The target is the multifunctional methyltransferase subunit TRM112-like protein from nematodes.

Target sequence: MKLLVHNFLSSKFLKGVLNGYPLKLVATKVTRQETDFQPAFLVRMVPRLDWAALRMATQSVVPDLVLPEALPDQWESDEPFLRSIHRALMETEIEEGVLQCPETGREFTISEGIPNMLAREDELA

Starting nanobody, numbered sequentially along the chain: QVQLQESGGGLVQAGGSLRLSCAASGTISNVIFMGWYRQAPGKERELVAGISIRGGTYYADSVKGRFTISRDNAKNTVYLQMNSLKPEDTAVYYCAVESLDLATLRLDYDYWGQGTQVTVSS

Predicted complex (target, then binder):
Amino acid sequence: MKLLVHNFLSSKFLKGVLNGYPLKLVATKVTRQETDFQPAFLVRMVPRLDWAALRMATQSVVPDLVLPEALPDQWESDEPFLRSIHRALMETEIEEGVLQCPETGREFTISEGIPNMLAREDELA
Amino acid sequence: QVQLQESGGGLVQAGGSLRLSCAASGTISNVIFMGWYRQAPGKERELVAGISIRGGTYYADSVKGRFTISRDNAKNTVYLQMNSLKPEDTAVYYCAVESLDLATLRLDYDYWGQGTQVTVSS
């Protein structure tokens, strides 16, 4: 699972869950996988993210990478900043771990890089 | 097929206000972002304001404090409240909806409205 996917996942589909976001991420195996640097994609994607959730996940699974609390001025043309985002979003792979609903504690397993977001029908809202 | 229809444009004096609406019809899956873009004559189209499915809002520096984006999920409608309008806000305003395929990480769908003219006179 990439951190881009984590940023858009929630457990709001479960009964009794108001927000279900961000999911708590407990990674047990993390790898780095190089991908092509695409600055135009990143410039487009950054405004779509929950920035606070990305910072928290990055601090948890990429502790040597520090993202700023707010977007810096002229960040769209700041290549070192865009490369930091690229490493966090696109090159960090959670191979094994757990996603947990922040309200109920309901767990979803990550196995072989794939989060299992399936729920029983009686759990659905 | 998804269709986006903008409304609320027009002519207004500097310092005035307008409220743009973008109504979506049809089925849109995996929406991650709804936004307003503008294009003035001879300029590139720019993102003015947007709202993520995560509830975060984005504003261009030129409109911060003057423009407010909001969403009515029940009506599949996004609004742009534009206050303290300036002549430099004159442009065609476009609504856009974006989707992301989480399996492939592709922005598979970009849906655009036809645009609504906003003209701010001095």

All structures and binding effects here are computed predictions, not measurements.

The first mutant is L100D+L107V, in CDR3. The binder's L100 rests on target F8, and L107 on target R44 and M45. After these substitutions, the binder likely binds far more loosely, and it has no reliable placement on the target. Putting a charge against an aromatic ring is a plausible cause, though the shorter valine may contribute. The starting design remains the current lead.

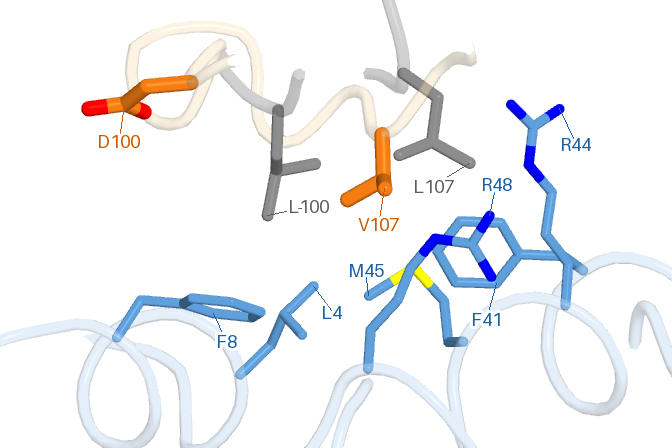
L100D+L107V near target F8, R44 and M45, with old side chains gray, new ones orange and target residues blue. In every panel, a dashed line is a polar contact in that particular model; some don't hold up in repeat predictions, and the text doesn't count them.

Next is F33Y+L105A. In CDR1, F33 lies against target R48, while L105 in CDR3 touches target K2 and L4. This pair improves predicted affinity and becomes the current lead. Y33 keeps R48, and A105 keeps only K2. The binder's R54, L102 and Y109 pick up target L49, L9 and R44, respectively, although D110 loses its salt bridge to R44. A smaller residue at 105 may let the loop settle differently, but neither substitution is tested alone.

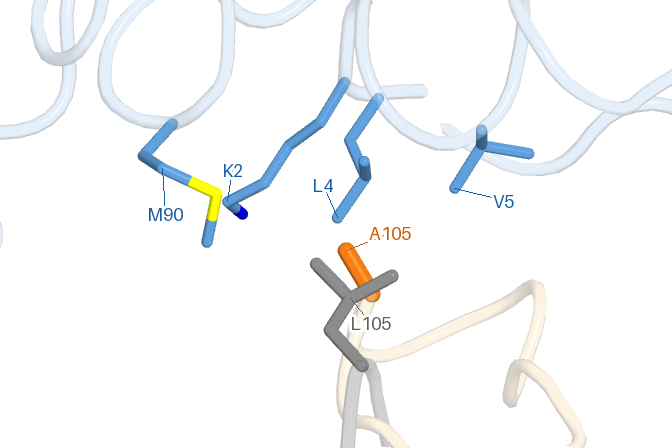
L105A beside target K2, L4 and V5.

I53R+G56R changes CDR2, where I53 leans on target F8 and G56 has no lasting contact. All told, this variant is predicted to bind much more weakly. No dependable complex emerges. Arginine at 53 gives up a compact hydrophobic partner for F8, and both new charges may be unwelcome near target R48.

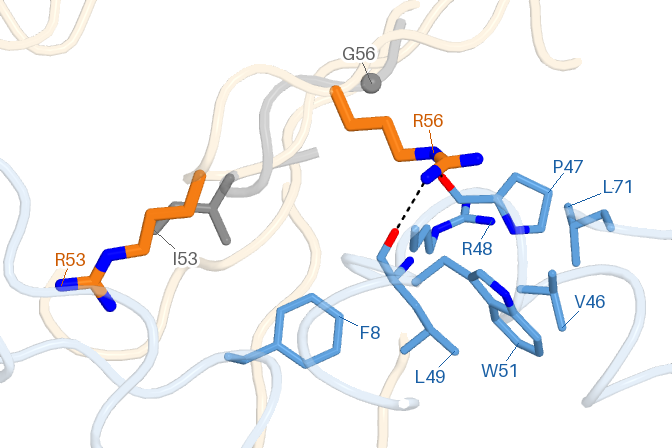
I53R+G56R near target F8, P47, R48 and L49.

I53R+A105G again replaces the isoleucine on target F8, along with the alanine touching target K2. It is worth a look, because it sharply impairs predicted binding. R53 only grazes F8, and G105 only brushes K2, L4 and V5. The binder's L100 loses F8 and S52 loses R48, despite new R48 contacts from Y37, R54 and E98. Both I53R mutants fare badly, which suggests that F8 prefers a hydrophobic neighbor here.

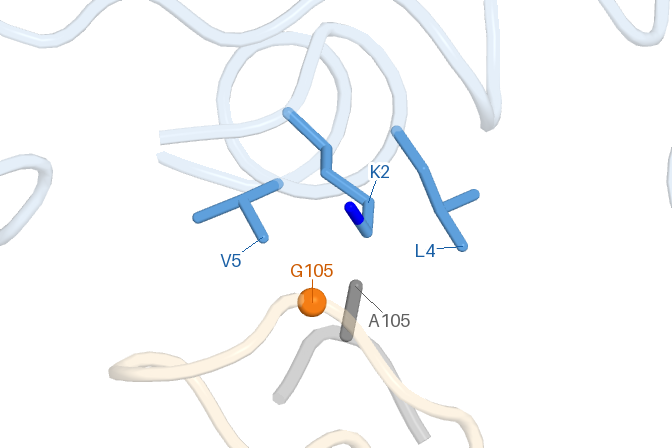
A105G beside target K2, L4 and V5.

In I32L+R54E, both original residues touch target F8, and R54 also reaches target Y21, L49 and D50. After this change, the binder likely binds far more loosely, with no convincing position on the target. Glutamate could be repelled by D50, while leucine's different branching could fit F8 less well.

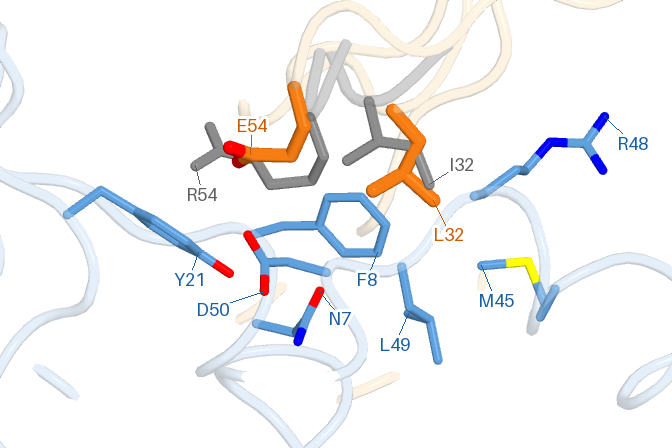
I32L+R54E laid onto the earlier design's pose, near target F8, Y21, L49 and D50.

G56R+A105G combines two substitutions already seen, at the glycine with no stable contact and the alanine beside target K2. Predicted affinity drops steeply, and the model cannot place the binder with confidence. Since I53 is intact, I53R is not needed for such a loss. Glycine at 105 might make CDR3 too flexible, but G56R could also be responsible.

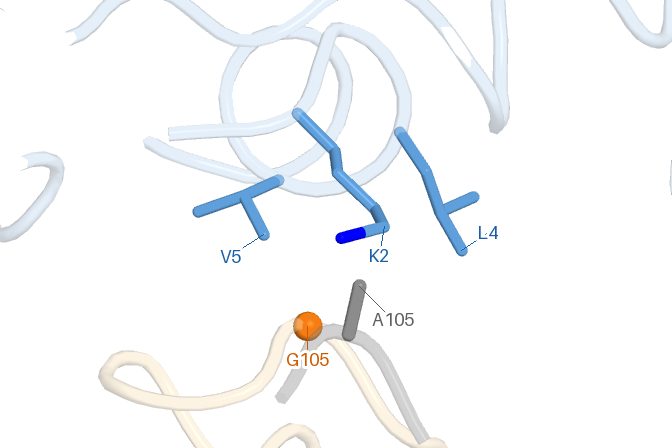
A105G with target K2, L4 and V5.

R54F+G56R replaces the arginine spanning target F8, Y21, L49 and D50, plus the same glycine. All told, the variant is predicted to bind about as well as the current lead, which stays in place. F54 covers the same residues, and R56 forms a hydrogen bond to the backbone of target L49. The binder's I32, L100 and L107 gain contacts, while S52 loses R48 and L102 loses L9. So position 54 apparently need not be charged, and R56 can be accommodated, at least in this pairing.

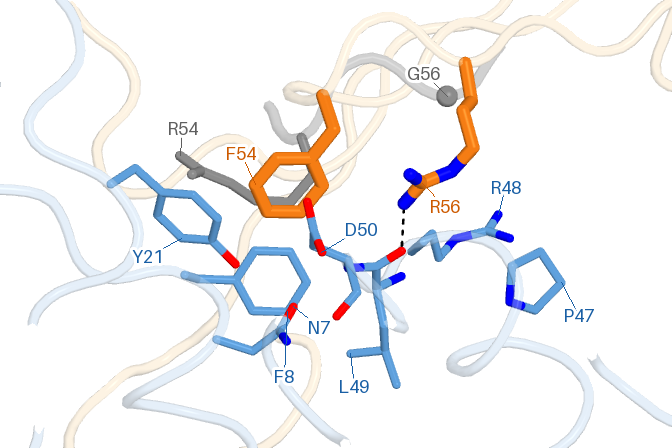
R54F+G56R near target F8, Y21, L49 and D50.

I32M+S52L alters the isoleucine on target F8 and a CDR2 serine that sits against target R48 and hydrogen-bonds to its backbone. The pair deserves a look, because it greatly impairs predicted binding. No trustworthy arrangement is found. Leucine lacks serine's hydroxyl and may be too large this close to the backbone, though the longer methionine could also interfere.

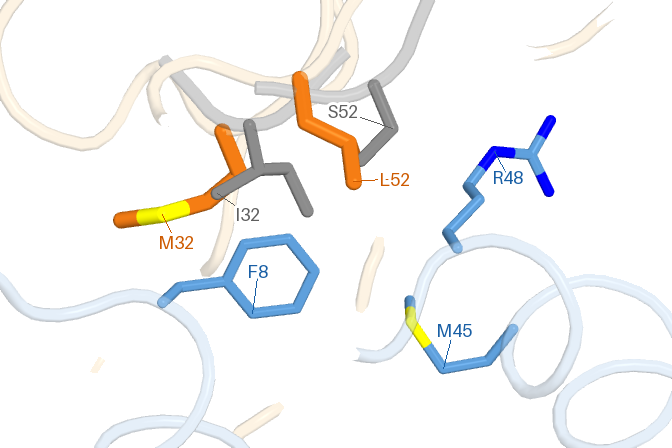
I32M+S52L near target F8, M45 and R48.

L107T+Y109V trims two CDR3 residues. In the current lead, L107 touches target F41 and M45, and Y109 lies against target R44. After these substitutions, the binder likely binds far more tightly, and this mutant becomes the current lead. T107 keeps only M45, V109 has no persistent contact, and R54 gains a hydrogen bond to the backbone of target F8. The contacts do little to explain so large a gain. Small, beta-branched side chains may favor a better loop shape.

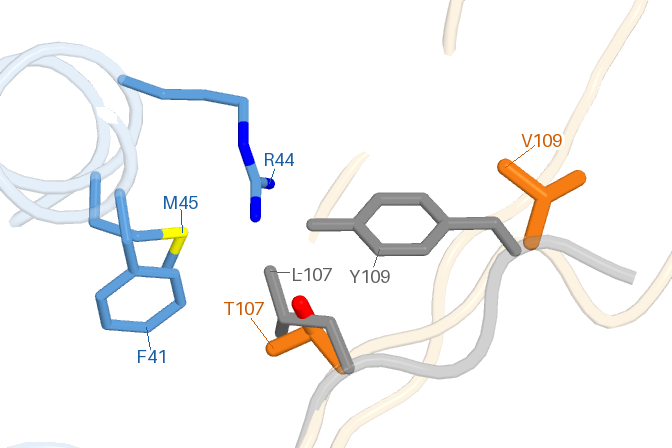
L107T+Y109V beside target F41, R44 and M45.

S52G+G56F removes the serine bonded to the backbone of target R48 and enlarges a glycine that now skims target P47. Predicted affinity falls a long way, leaving no well-defined complex. Both glycine and leucine at 52 lack the hydroxyl, so its loss may matter, but a bulky ring at 56 could also crowd the interface.

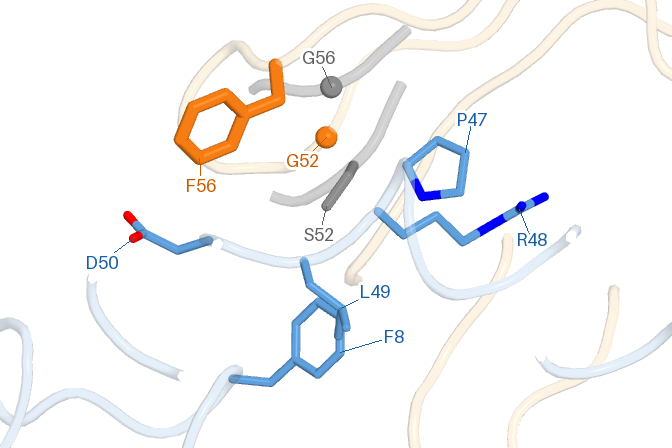
S52G+G56F near target P47, R48, L49 and D50.

Then comes Y33H+R54Q. Y33 rests on target R48, while R54 hydrogen-bonds to the backbone of target N7 and F8 and lies across F8, Y21, L49 and D50. All told, this variant is predicted to bind more weakly. H33 keeps R48. Q54 bonds to N7 and the R48 backbone and still touches F8 and Y21, but gives up L49, D50 and the F8 backbone bond. L102 also loses target V5. Reduced coverage at 54 may be the cost, or the smaller ring at 33.

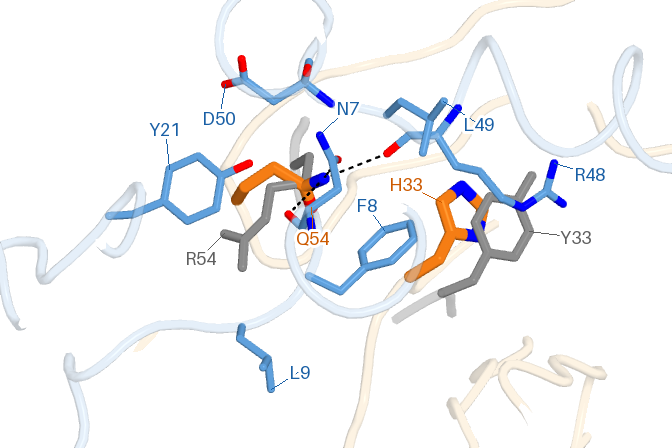
Y33H+R54Q near target N7, F8, Y21, R48 and D50.

G56I+A105Q enlarges two small residues, one skimming target P47 and the other touching target K2. It is worth a look, because it strongly impairs modelled binding. Q105 reaches target M1 and V5 and bonds to the backbone of K2 and G113, while I56 just brushes L49 and D50. However, the binder shifts, with S52 losing R48 and I53 losing F8. New bonds at the edge seem a poor exchange for these central contacts.

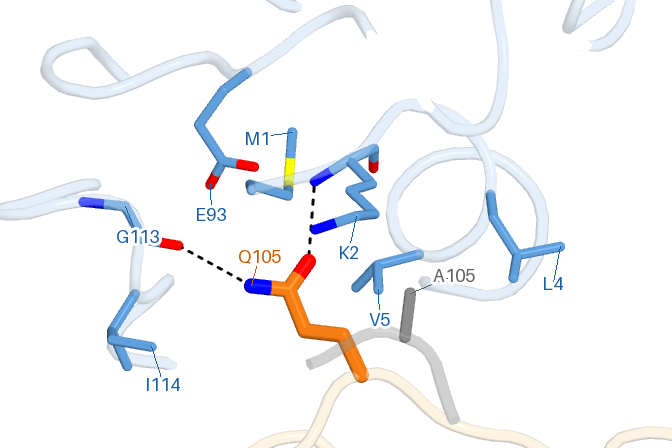
A105Q among target M1, K2, V5 and G113.

I32P+R54F changes two partners of target F8, with R54 also supplying backbone hydrogen bonds and reaching Y21, L49 and D50. After this pair, the binder likely binds far more loosely. It moves on the target, and P32, F54 and I53 all miss F8. The S52 bond to R48 and the E98 salt bridge to R44 disappear too. R54F was tolerated earlier, so proline distorting CDR1 is the likelier cause, although the current lead has changed since then.

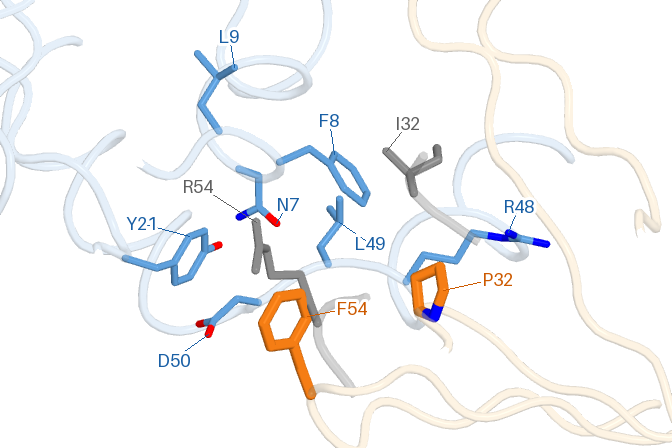
I32P+R54F near target F8, Y21, L49 and D50.

Y33R+L102W replaces the ring on target R48 and a CDR3 leucine nestled among target V5, L9 and P115. The substitutions greatly weaken predicted affinity, and the binder's position becomes uncertain. R33 would face another positive charge, and tryptophan may overfill the leucine's space. Either could account for the loss.

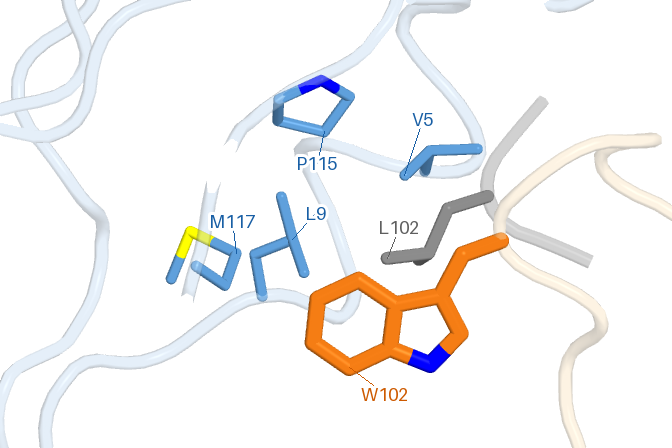
L102W among target V5, L9, P115 and M117.

Y33F+L100I restores the original ring against target R48 and reshapes the leucine touching target L4, V5 and F8. All told, this variant is predicted to bind more strongly, and it becomes the current lead. F33 keeps R48, suggesting that tyrosine's hydroxyl is dispensable. I100 holds L4 and V5 but leaves F8, while A103 gains target I114 and L102 loses V5. Isoleucine may seat CDR3 better on this hydrophobic patch, though its effect is not isolated.

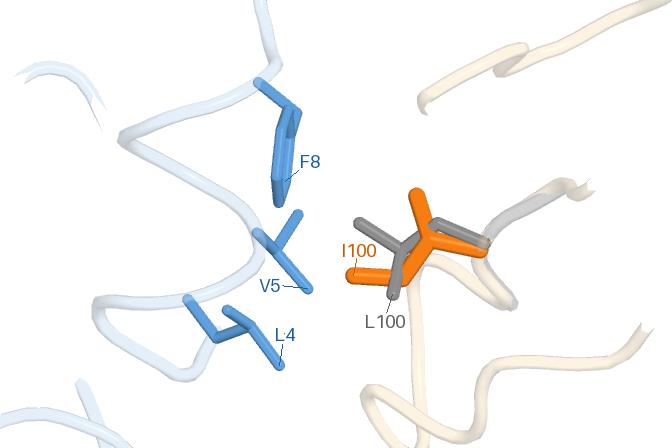
L100I beside target L4, V5 and F8.

T104D+T107Q changes two CDR3 threonines. T104 makes glancing contact with target K2, and T107 rests on target M45. The pair merits a look, because it severely impairs predicted binding. D104 still only grazes K2, with no salt bridge, and Q107 lets go of M45. Although I32 picks up M45, I100 loses V5, L102 loses P115 and A103 loses I114. The substitutions seem to unsettle the loop's hydrophobic contacts, and neither is kept.

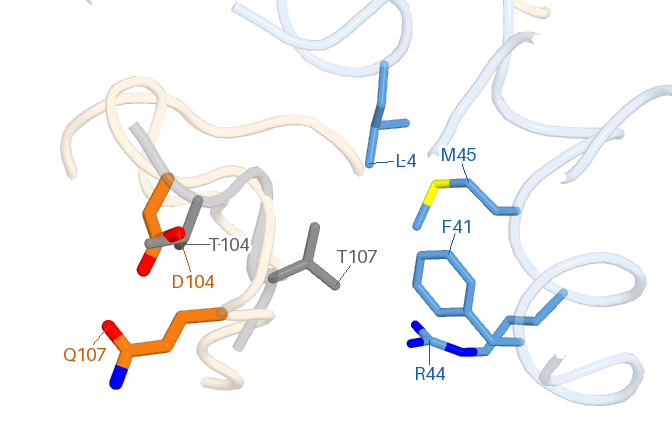
T104D+T107Q near target L4, F41, R44 and M45.

The best design overall is the lead made by Y33F+L100I. It differs from the start by L100I+L105A+L107T+Y109V, has a confidently modelled interface and is predicted to bind far better.

Final sequence: QVQLQESGGGLVQAGGSLRLSCAASGTISNVIFMGWYRQAPGKERELVAGISIRGGTYYADSVKGRFTISRDNAKNTVYLQMNSLKPEDTAVYYCAVESIDLATARTDVDYWGQGTQVTVSS

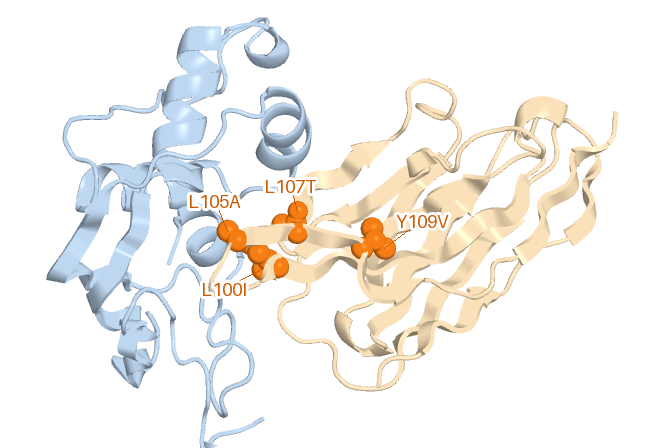
The final complex, with the target pale blue, the binder pale orange and side chains that differ from the start as orange spheres.

The predictions favor a binder built around target F8 and R48. F8 is best served by isoleucines at binder positions 32 and 53, together with a large residue at 54 that also reaches Y21, L49 and D50. Arginine there adds backbone hydrogen bonds, and phenylalanine is tolerated in one pairing. R48 favors phenylalanine or tyrosine at 33, a small serine at 52 bonded to its backbone, and a salt bridge from E98.

In CDR3, the models prefer modest side chains: hydrophobic I100 on target L4 and V5, L102 on P115, A103 on I114 and A105 on K2 and L4, with T107 on M45 and valine at 109. They disfavor mutants with acids at 54, 100 or 104, arginine at 33 or 53, replacements for I32 or S52, tryptophan at 102, glycine at 105, glutamine at 105 or 107, or hydrophobic bulk at 56. Every substitution was tested with a partner, so these preferences are inferences from pairs.